Substitutions in an antibody Fv modeled against a DUF4258 domain-containing protein

The starting design is an antibody Fv that meets its target, a DUF4258 domain-containing protein, through loops of both VH and VL. Structures and outcomes are all computed, so every statement about binding is a prediction from a modeled interface. Numbering runs sequentially along each chain.

Target sequence: MVIMSIILKITKHADDKRRLEGISINQIKTAIKRGSIIKQTDGYLAHYSYIKVAYKKIGKGVYKIKTVFVD

Starting design: VH: QVQLVESGGGVVKPGGSLRVSCVVSGFTVSENVMHWVRQAPGKGLEWVSSIPPEDGNTNYAESVKGRFTISRDNAKNSLYLQMNSLRAEDTAVYYCARAGIYGGVFNQLDPWGQGTLVTVSS VL: QAVVTQPPSVSGAPGQRVIISCTGSGSKYRSDAKVHWYQQLPGTAPKLLIYGNNKRPSGVPDRFSGSKSGTSASLAITGLQAEDEADYYCQSRLVAIRLVFGGGTKLTVL

Backbone model:
């Protein structure tokens, strides 16, 4: 499986959260590319495996990561 | 048919090293969160270590941090726990377990292996 | 630190109801995390009994039930049977993929 290249613009909050949760940049990319996507009021929620990624699409292949969490 | 089989337990002296293994069939180790949980004789369950899919961070209980290393071998569909600087209090049955992700819930341990006994004794 | 407390033992006669408590405390304990329960029969590996506070896996009888309120969770066993004599553990999640278990409860069927 080839993970396609995408660009993440990760907020300080999301970067702090992902480091705290031990979630890698590659796991975030995989969640966006392969996860179940739910539209929210202000962006999207990707759910893949045990993680969830809240994001906005800000350009072609460019995603602003708002937060990352584990339920 | 899902199966987890631990092996590699035995008797080792304090300060020694030992690696226990968990061979998995029925699911892919590299795609799952996997855990090691131990149980000292006559005592309760204690979480030891976990490894996420891909390149996420491994986690360790404070009691083993710096001495134990969790790892996997994707080609052999196997999970490992390398235990260094062993102490008497590390004596336990060591179980591997998969973290479930179903029913809208995560980190229920299902299934478990049958365990392998590690005895640290002089 | 995160500490999960269970009574060391509980007992009941056949047909009775017993409740095993599971109380989390400490700065790292997550009151919003789900609680799971395991049954460990003598000489065997633990088996998932209840997950997600109150859900039963296939094959677990409905006389086993779970509940959670804040940092406290409970396992209820009704219609107690001799085969229920076992050790019971609750488990919760900490940050990341870290776990914490309660100390375990030995159930004796009188």
């Amino acid at each position: 499986m080839v993970i396609m290249s995408i660009i993440l613009k990760i907020t300080k909050h999301a970067d702090d959260k992902r480091r705290l949760e031990g979630i890698s940049i590659n796991q975030i990319k995989t969640a966006i590319k392969r996860g179940s996507i739910i539209k929210q009021t202000d962006g999207y929620l990707a759910h893949y495996s045990y993680i969830k990624v809240a994001y906005k699409k800000i350009g072609k292949g460019v995603y602003k990561i708002k937060t990352v969490f584990v339920d | 048919q899902v199966q987890l089989v631990e092996s590699g337990g035995g008797v080792v002296k304090p300060g020694g090293s030992l690696r226990v293994s968990c061979v998995v069939s029925g699911f892919t180790v590299s795609e799952n969160v996997m855990h090691w949980v131990r149980q000292a004789p006559g005592k309760g369950l204690e979480w030891v270590s976990s490894i996420p899919p891909e390149d996420g961070n491994t986690n360790y209980a404070e009691s083993v941090k710096g001495r134990f290393t969790i790892s996997r071998d994707n080609a052999k569909n196997s999970l490992y726990l390398q235990m260094n600087s062993l102490r008497a209090e590390d004596t336990a049955v060591y179980y591997c377990a998969r973290a479930g992700i179903y029913g809208g819930v995560f980190n229920q341990l299902d299934p478990w292996g049958q365990g392998t006994l590690v005895t640290v004794s002089s | 630190q995160a500490v999960v407390t269970q009574p060391p033992s509980v007992s009941g006669a056949p047909g009775q109801r017993v409740i095993i408590s599971c109380t989390g405390s400490g700065s790292k304990y997550r009151s919003d995390a789900k609680v799971h329960w395991y049954q460990q029969l003598p000489g065997t590996a633990p088996k998932l009994l209840i997950y997600g506070n109150n859900k039963r896996p296939s094959g677990v009888p409905d006389r086993f039930s779970g509940s959670k309120s804040g940092t406290s969770a409970s396992l209820a066993i009704t219609g107690l049977q001799a085969e229920d004599e076992a050790d019971y553990y609750c488990q919760s999640r900490l940050v990341a993929i870290r776990l914490v278990f309660g100390g375990g409860t030995k159930l004796t069927v009188l």

Target Y50, in a loop, is surrounded by VH V33, P52, P53, I101 and F106 and by VL I97. In CDR-H2, VH E54 lies against target Q27 and hydrogen bonds to T30, VH D55 hydrogen bonds to target S24 and N26, and VH N57 makes a backbone-to-backbone hydrogen bond with target G22. In CDR-L3, VL V95 and A96 rest on the helical target residues L20 and E21, while VL R93 reaches the backbone of target V70. Each step modifies the reference, the best design so far, and is compared with it.

Step 1 changes VL I to N at position 97, and predicted binding is improved. The asparagine in CDR-L3 sits against target Y50, as the isoleucine did, and VL V95 gains contact with target E21. A polar side chain without a branch next to the backbone may let the loop settle more closely. N97 is carried forward.

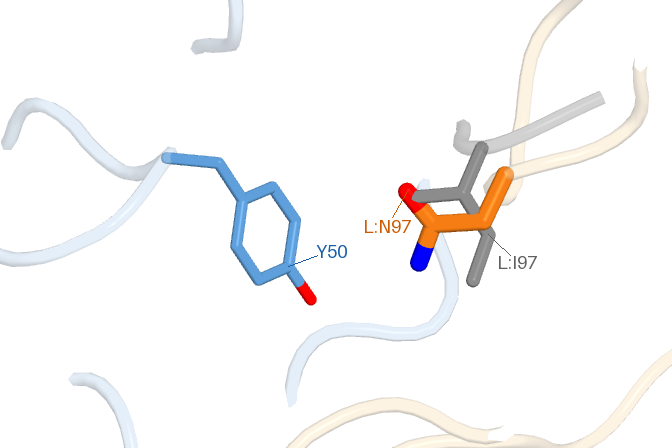
VL I to N at position 97 beside target Y50, with the old side chain in gray, the new one in orange and the target in blue. Each close-up shows one of several predicted models, with close polar atoms joined by dashes; the text counts only contacts that most of the models share.

Step 2 combines VH P to Y at position 53, VL R to E at position 30 and VL V to L at position 95. The result is a large predicted loss, and the complex cannot be modeled reliably. In the reference, the backbone of VH P53 hydrogen bonds to target Q27, VL R30 forms a salt bridge with target E21, and VL V95 touches target L20 and E21. Glutamate at VL 30 could turn attraction into repulsion, and tyrosine could crowd CDR-H2, but the effects cannot be separated.

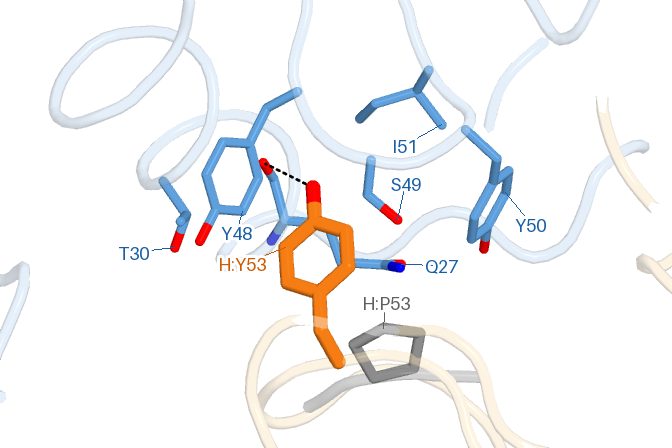
VH P to Y at position 53, with target Q27, T30 and Y48 to I51.

Step 3 substitutes VH P to A at position 52, leaving predicted binding essentially unchanged. Alanine keeps the contact with target Y50, although neighboring VH P53 loses its hydrogen bond to target Q27. A small nonpolar side chain seems sufficient here. The reference retains proline.

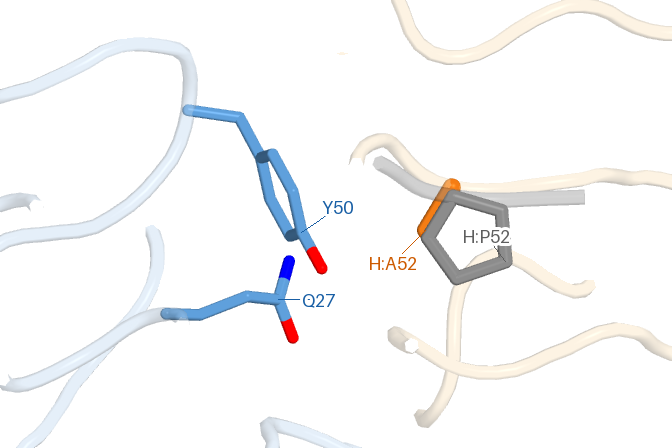
VH P to A at position 52, near target Q27 and Y50.

Step 4 introduces VH V to I at position 33, VH F to N at position 106 and VL R to Y at position 30. This variant is a much poorer predicted binder, with no dependable placement on the target. The substitutions enlarge one neighbor of target Y50, remove the aromatic ring that meets both Y50 and V70, and take away the positive partner of target E21. Any of these could contribute.

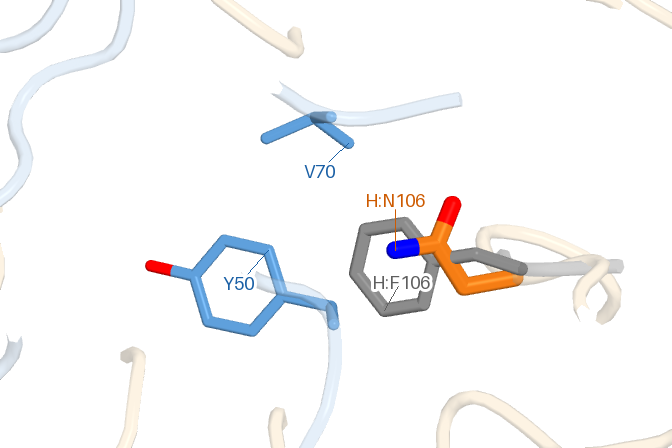
VH F to N at position 106, laid onto the reference pose, with target Y50 and V70.

Step 5 makes VH N to T at position 57, VH F to V at position 106 and VL R to D at position 93. The predicted effect is strongly negative, and the binding arrangement is uncertain. In the reference, VL R93 pairs with target E21 and hydrogen bonds to the backbone of V70; aspartate would bring a like charge toward E21. Valine offers less surface to target Y50 and V70 than phenylalanine, and threonine might disturb the backbone bond to target G22. No single cause is isolated.

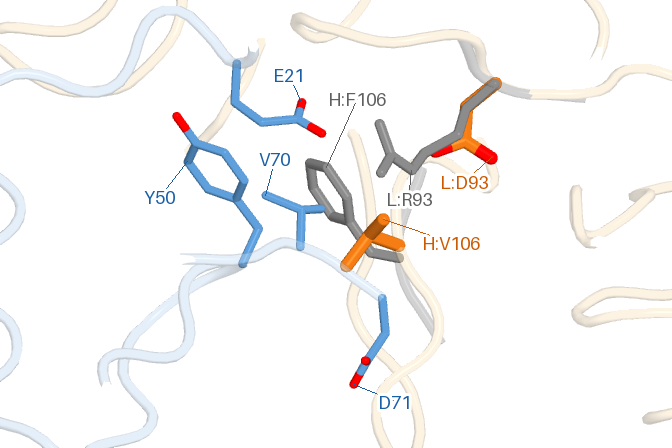
VH F to V at position 106 and VL R to D at position 93, laid onto the reference pose, with target E21, Y50, V70 and D71.

In step 6, VH D to L at position 55 accompanies VH F to Y at position 106, and predicted binding is sharply reduced. Leucine only grazes target S24, where aspartate hydrogen bonded to S24 and N26. The tyrosine keeps contact with target Y50, hydrogen bonds to H47 and meets D71, but leaves V70. VH E54 trades its bond to target T30 for a backbone bond to S24, and the salt bridge between VL R30 and target E21 disappears. The interface appears to shift, with the new contacts failing to make up for the old.

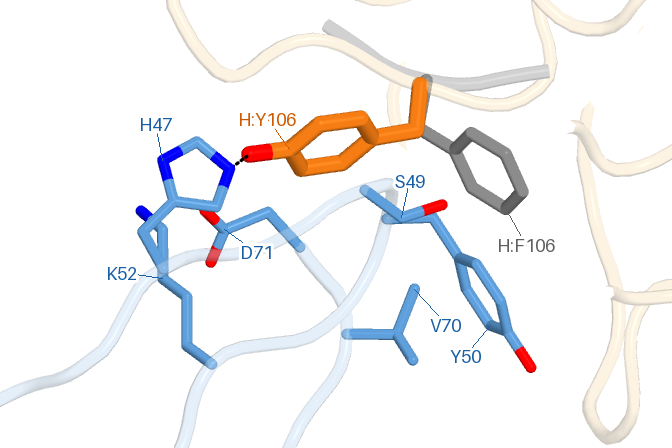
VH F to Y at position 106, among target H47, Y50, V70 and D71.

Step 7 pairs VH G to A at position 56 with VL R to H at position 30, giving a large predicted loss. Histidine makes no lasting target contact in place of the salt bridge to E21. Alanine, like the glycine, touches the target only lightly, but on either side VH P53 loses its bond to target Q27 and VH N57 loses its hold on target G22. The added methyl group may distort CDR-H2, though the missing charge could matter as well.

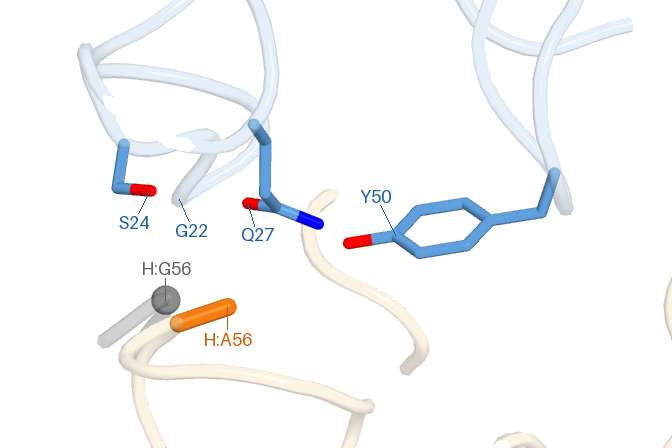
VH G to A at position 56, with target G22, S24, Q27 and Y50.

Step 8 changes VL N to T at position 97 and yields a far poorer predicted binder. Threonine still lies against target Y50, so the contacts do not explain the result. It shares the original isoleucine's branching next to the backbone, which suggests that shape matters here and that polarity alone is not enough.

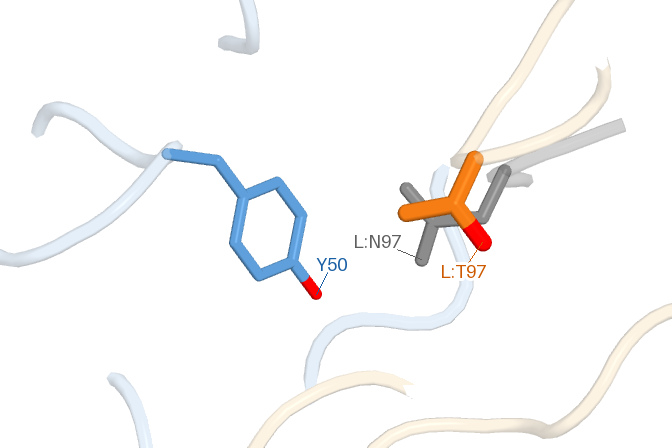
VL N to T at position 97, beside target Y50.

Step 9 substitutes VH G to D at position 56. Predicted binding is greatly reduced, and the modeled complex is unreliable. The glycine merely brushes target G22, S24 and Q27, yet replacing it alone has this effect. Together with step 7, this suggests that the loop needs glycine's backbone freedom or has little room for a side chain.

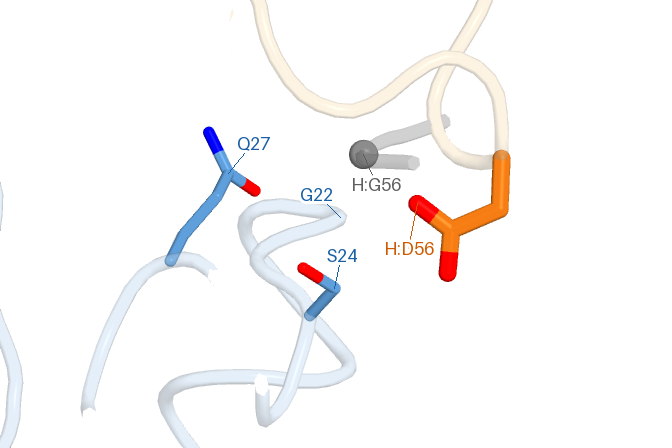
VH G to D at position 56, laid onto the reference pose, with target G22, S24 and Q27.

Step 10 combines VH E to Y at position 31 with VL K to E at position 28, giving a predicted gain. The glutamate in CDR-H1 had only glancing contact with target R34 and S49. Tyrosine instead rests against target Y48 and S49 and hydrogen bonds to S49 through both its backbone and its side chain. Neither residue at VL 28 holds a steady target contact, and VL R93 loses its bond to the backbone of target V70. The new aromatic contact is the likelier explanation, although the pair is not separated. Both substitutions enter the reference.

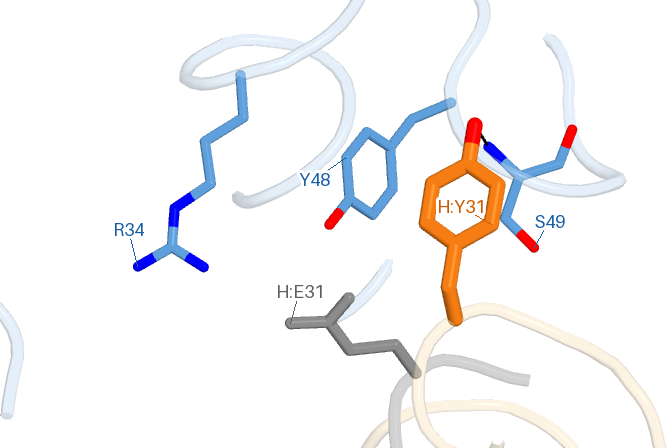
VH E to Y at position 31, with target R34, Y48 and S49.

Step 11 makes VH E to L at position 54, VH N to L at position 57 and VL V to L at position 95. The predicted effect is positive. VH L54 stays against target Q27 and T30 without the hydrogen bond to T30. VH L57 preserves the backbone bond to target G22, which requires no polar side chain, and VL L95 still meets target L20 and E21. Elsewhere, VH D55 loses its bond to target N26 and VL R93 its contact with V70. Burying more nonpolar surface may outweigh these losses, but no one leucine can be credited. All three are carried forward, and the presence of L95 suggests that the step 2 loss arose from the other substitutions.

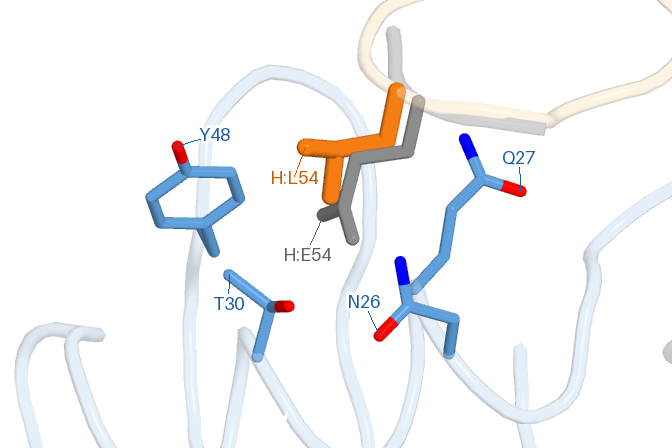
VH E to L at position 54, with target N26, Q27, T30 and Y48.

Step 12 introduces VH V to D at position 33 and VL E to D at position 28. A large predicted loss follows, with no trustworthy model of the complex. VH V33 lies against target Y50, whereas VL E28 has no persistent partner on the target. A charge placed in the nonpolar surroundings of Y50 is the more plausible cause, though it is not tested alone.

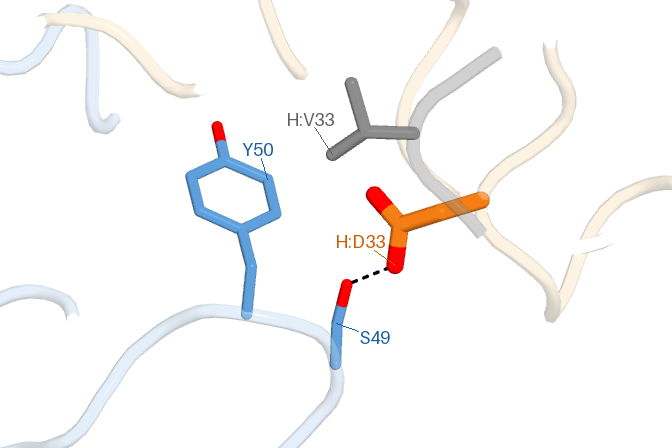
VH V to D at position 33, near target S49 and Y50.

Step 13 pairs VH P to G at position 53 with VH D to R at position 55. The variant is a much poorer predicted binder and cannot be placed with confidence. Glycine removes the rigid ring that touches target Y50 and may loosen the backbone bond to Q27. Arginine puts a long, positive side chain where a short acid hydrogen bonds to target S24 and contacts N26. Either could unsettle CDR-H2.

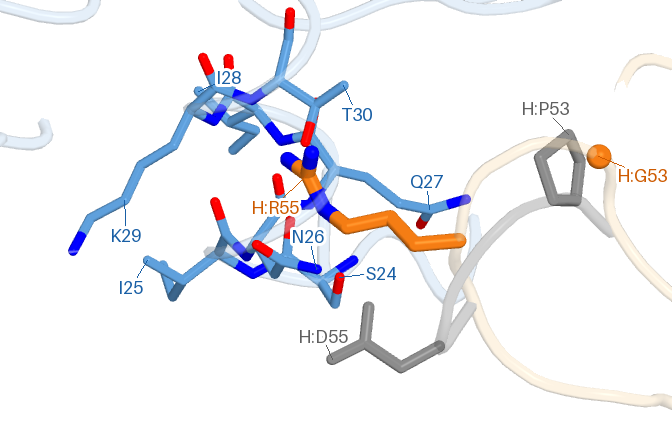
VH P to G at position 53 and D to R at position 55, laid onto the reference pose, with target S24 to T30.

Step 14 changes VL N to P at position 97, and predicted binding is reduced. In this background both residues only skim target E21 and Y50, and VL R93 even regains its contact and hydrogen bond with target V70. The contacts do not account for the loss. Proline restricts the backbone, so the result fits a preference set by loop shape.

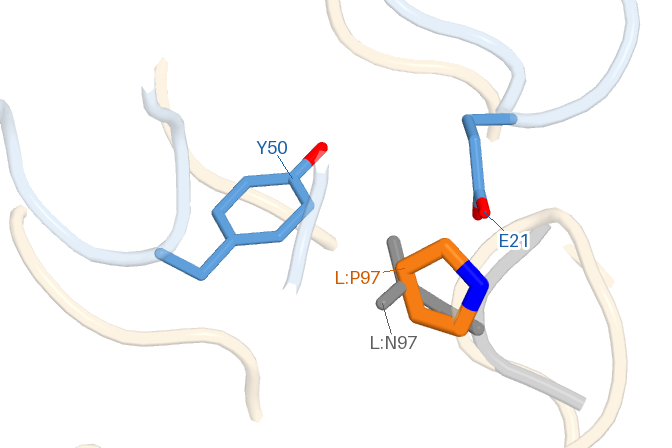
VL N to P at position 97, with target E21 and Y50.

Step 15 substitutes VL A to V at position 96, with a strongly negative predicted effect. Valine retains both the contact with target E21 and the backbone hydrogen bond to it, so no missing interaction explains the outcome. The larger, branched side chain may strain a close fit against the helix.

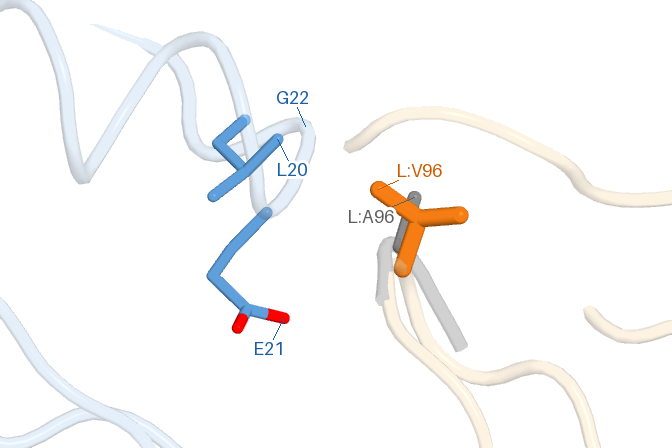
VL A to V at position 96, with target L20, E21 and G22.

Step 16 makes VH Y to F at position 31, and predicted binding is about the same. Phenylalanine keeps the contacts with target Y48 and S49 and the backbone bond to S49, losing only the side-chain hydrogen bond. The hydroxyl thus seems dispensable when the ring remains. The reference keeps tyrosine.

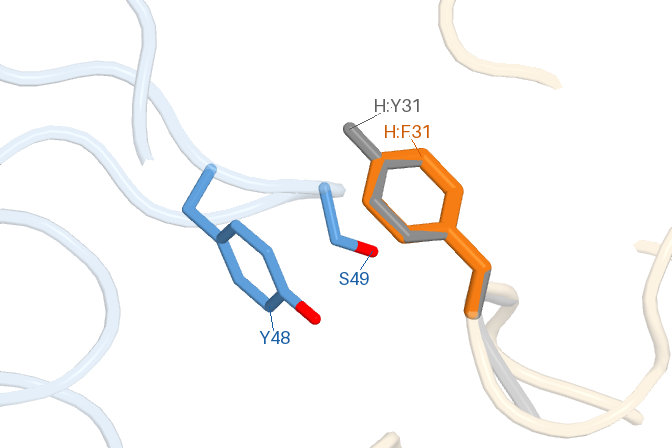
VH Y to F at position 31, beside target Y48 and S49.

The best design overall is that of step 11, a far better predicted binder than the start, with a confidently modeled interface. It carries VH Y31, L54 and L57 and VL E28, L95 and N97.

Final design: VH: QVQLVESGGGVVKPGGSLRVSCVVSGFTVSYNVMHWVRQAPGKGLEWVSSIPPLDGLTNYAESVKGRFTISRDNAKNSLYLQMNSLRAEDTAVYYCARAGIYGGVFNQLDPWGQGTLVTVSS VL: QAVVTQPPSVSGAPGQRVIISCTGSGSEYRSDAKVHWYQQLPGTAPKLLIYGNNKRPSGVPDRFSGSKSGTSASLAITGLQAEDEADYYCQSRLLANRLVFGGGTKLTVL

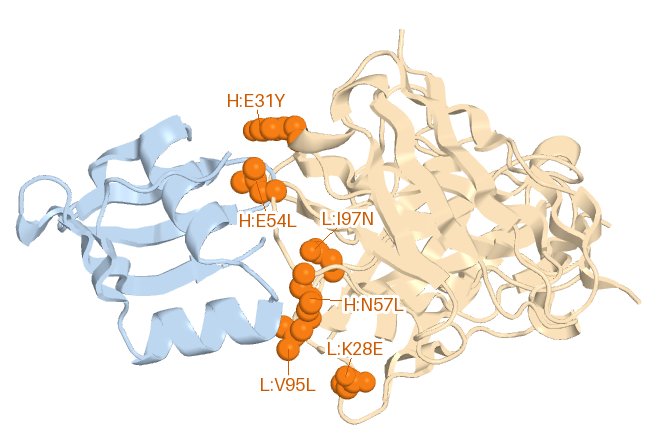
The final complex, with the target in pale blue, the binder in pale orange and the side chains that differ from the start as orange spheres.

For this target, the predictions favor a nonpolar enclosure of Y50 by VH V33, P52, P53, I101 and F106, with alanine tolerated at VH 52, and an aromatic ring at VH 31 against target Y48 and S49. They favor keeping VH D55 toward target S24 and N26, glycine at VH 56, and the backbone bond from VH 57 to target G22. Leucines at VH 54, VH 57 and VL 95 are favored as a set. Around target E21, the predictions favor a small residue at VL 96, asparagine at VL 97 and arginines at VL 30 and 93, although the evidence for the arginines comes only from combined substitutions.

The predictions disfavor aspartate at VH 56, valine at VL 96, and isoleucine, threonine or proline at VL 97. Less certainly, because other changes came with them, they argue against a charge at VH 33, acids facing target E21, and replacing VH P53, D55 or F106.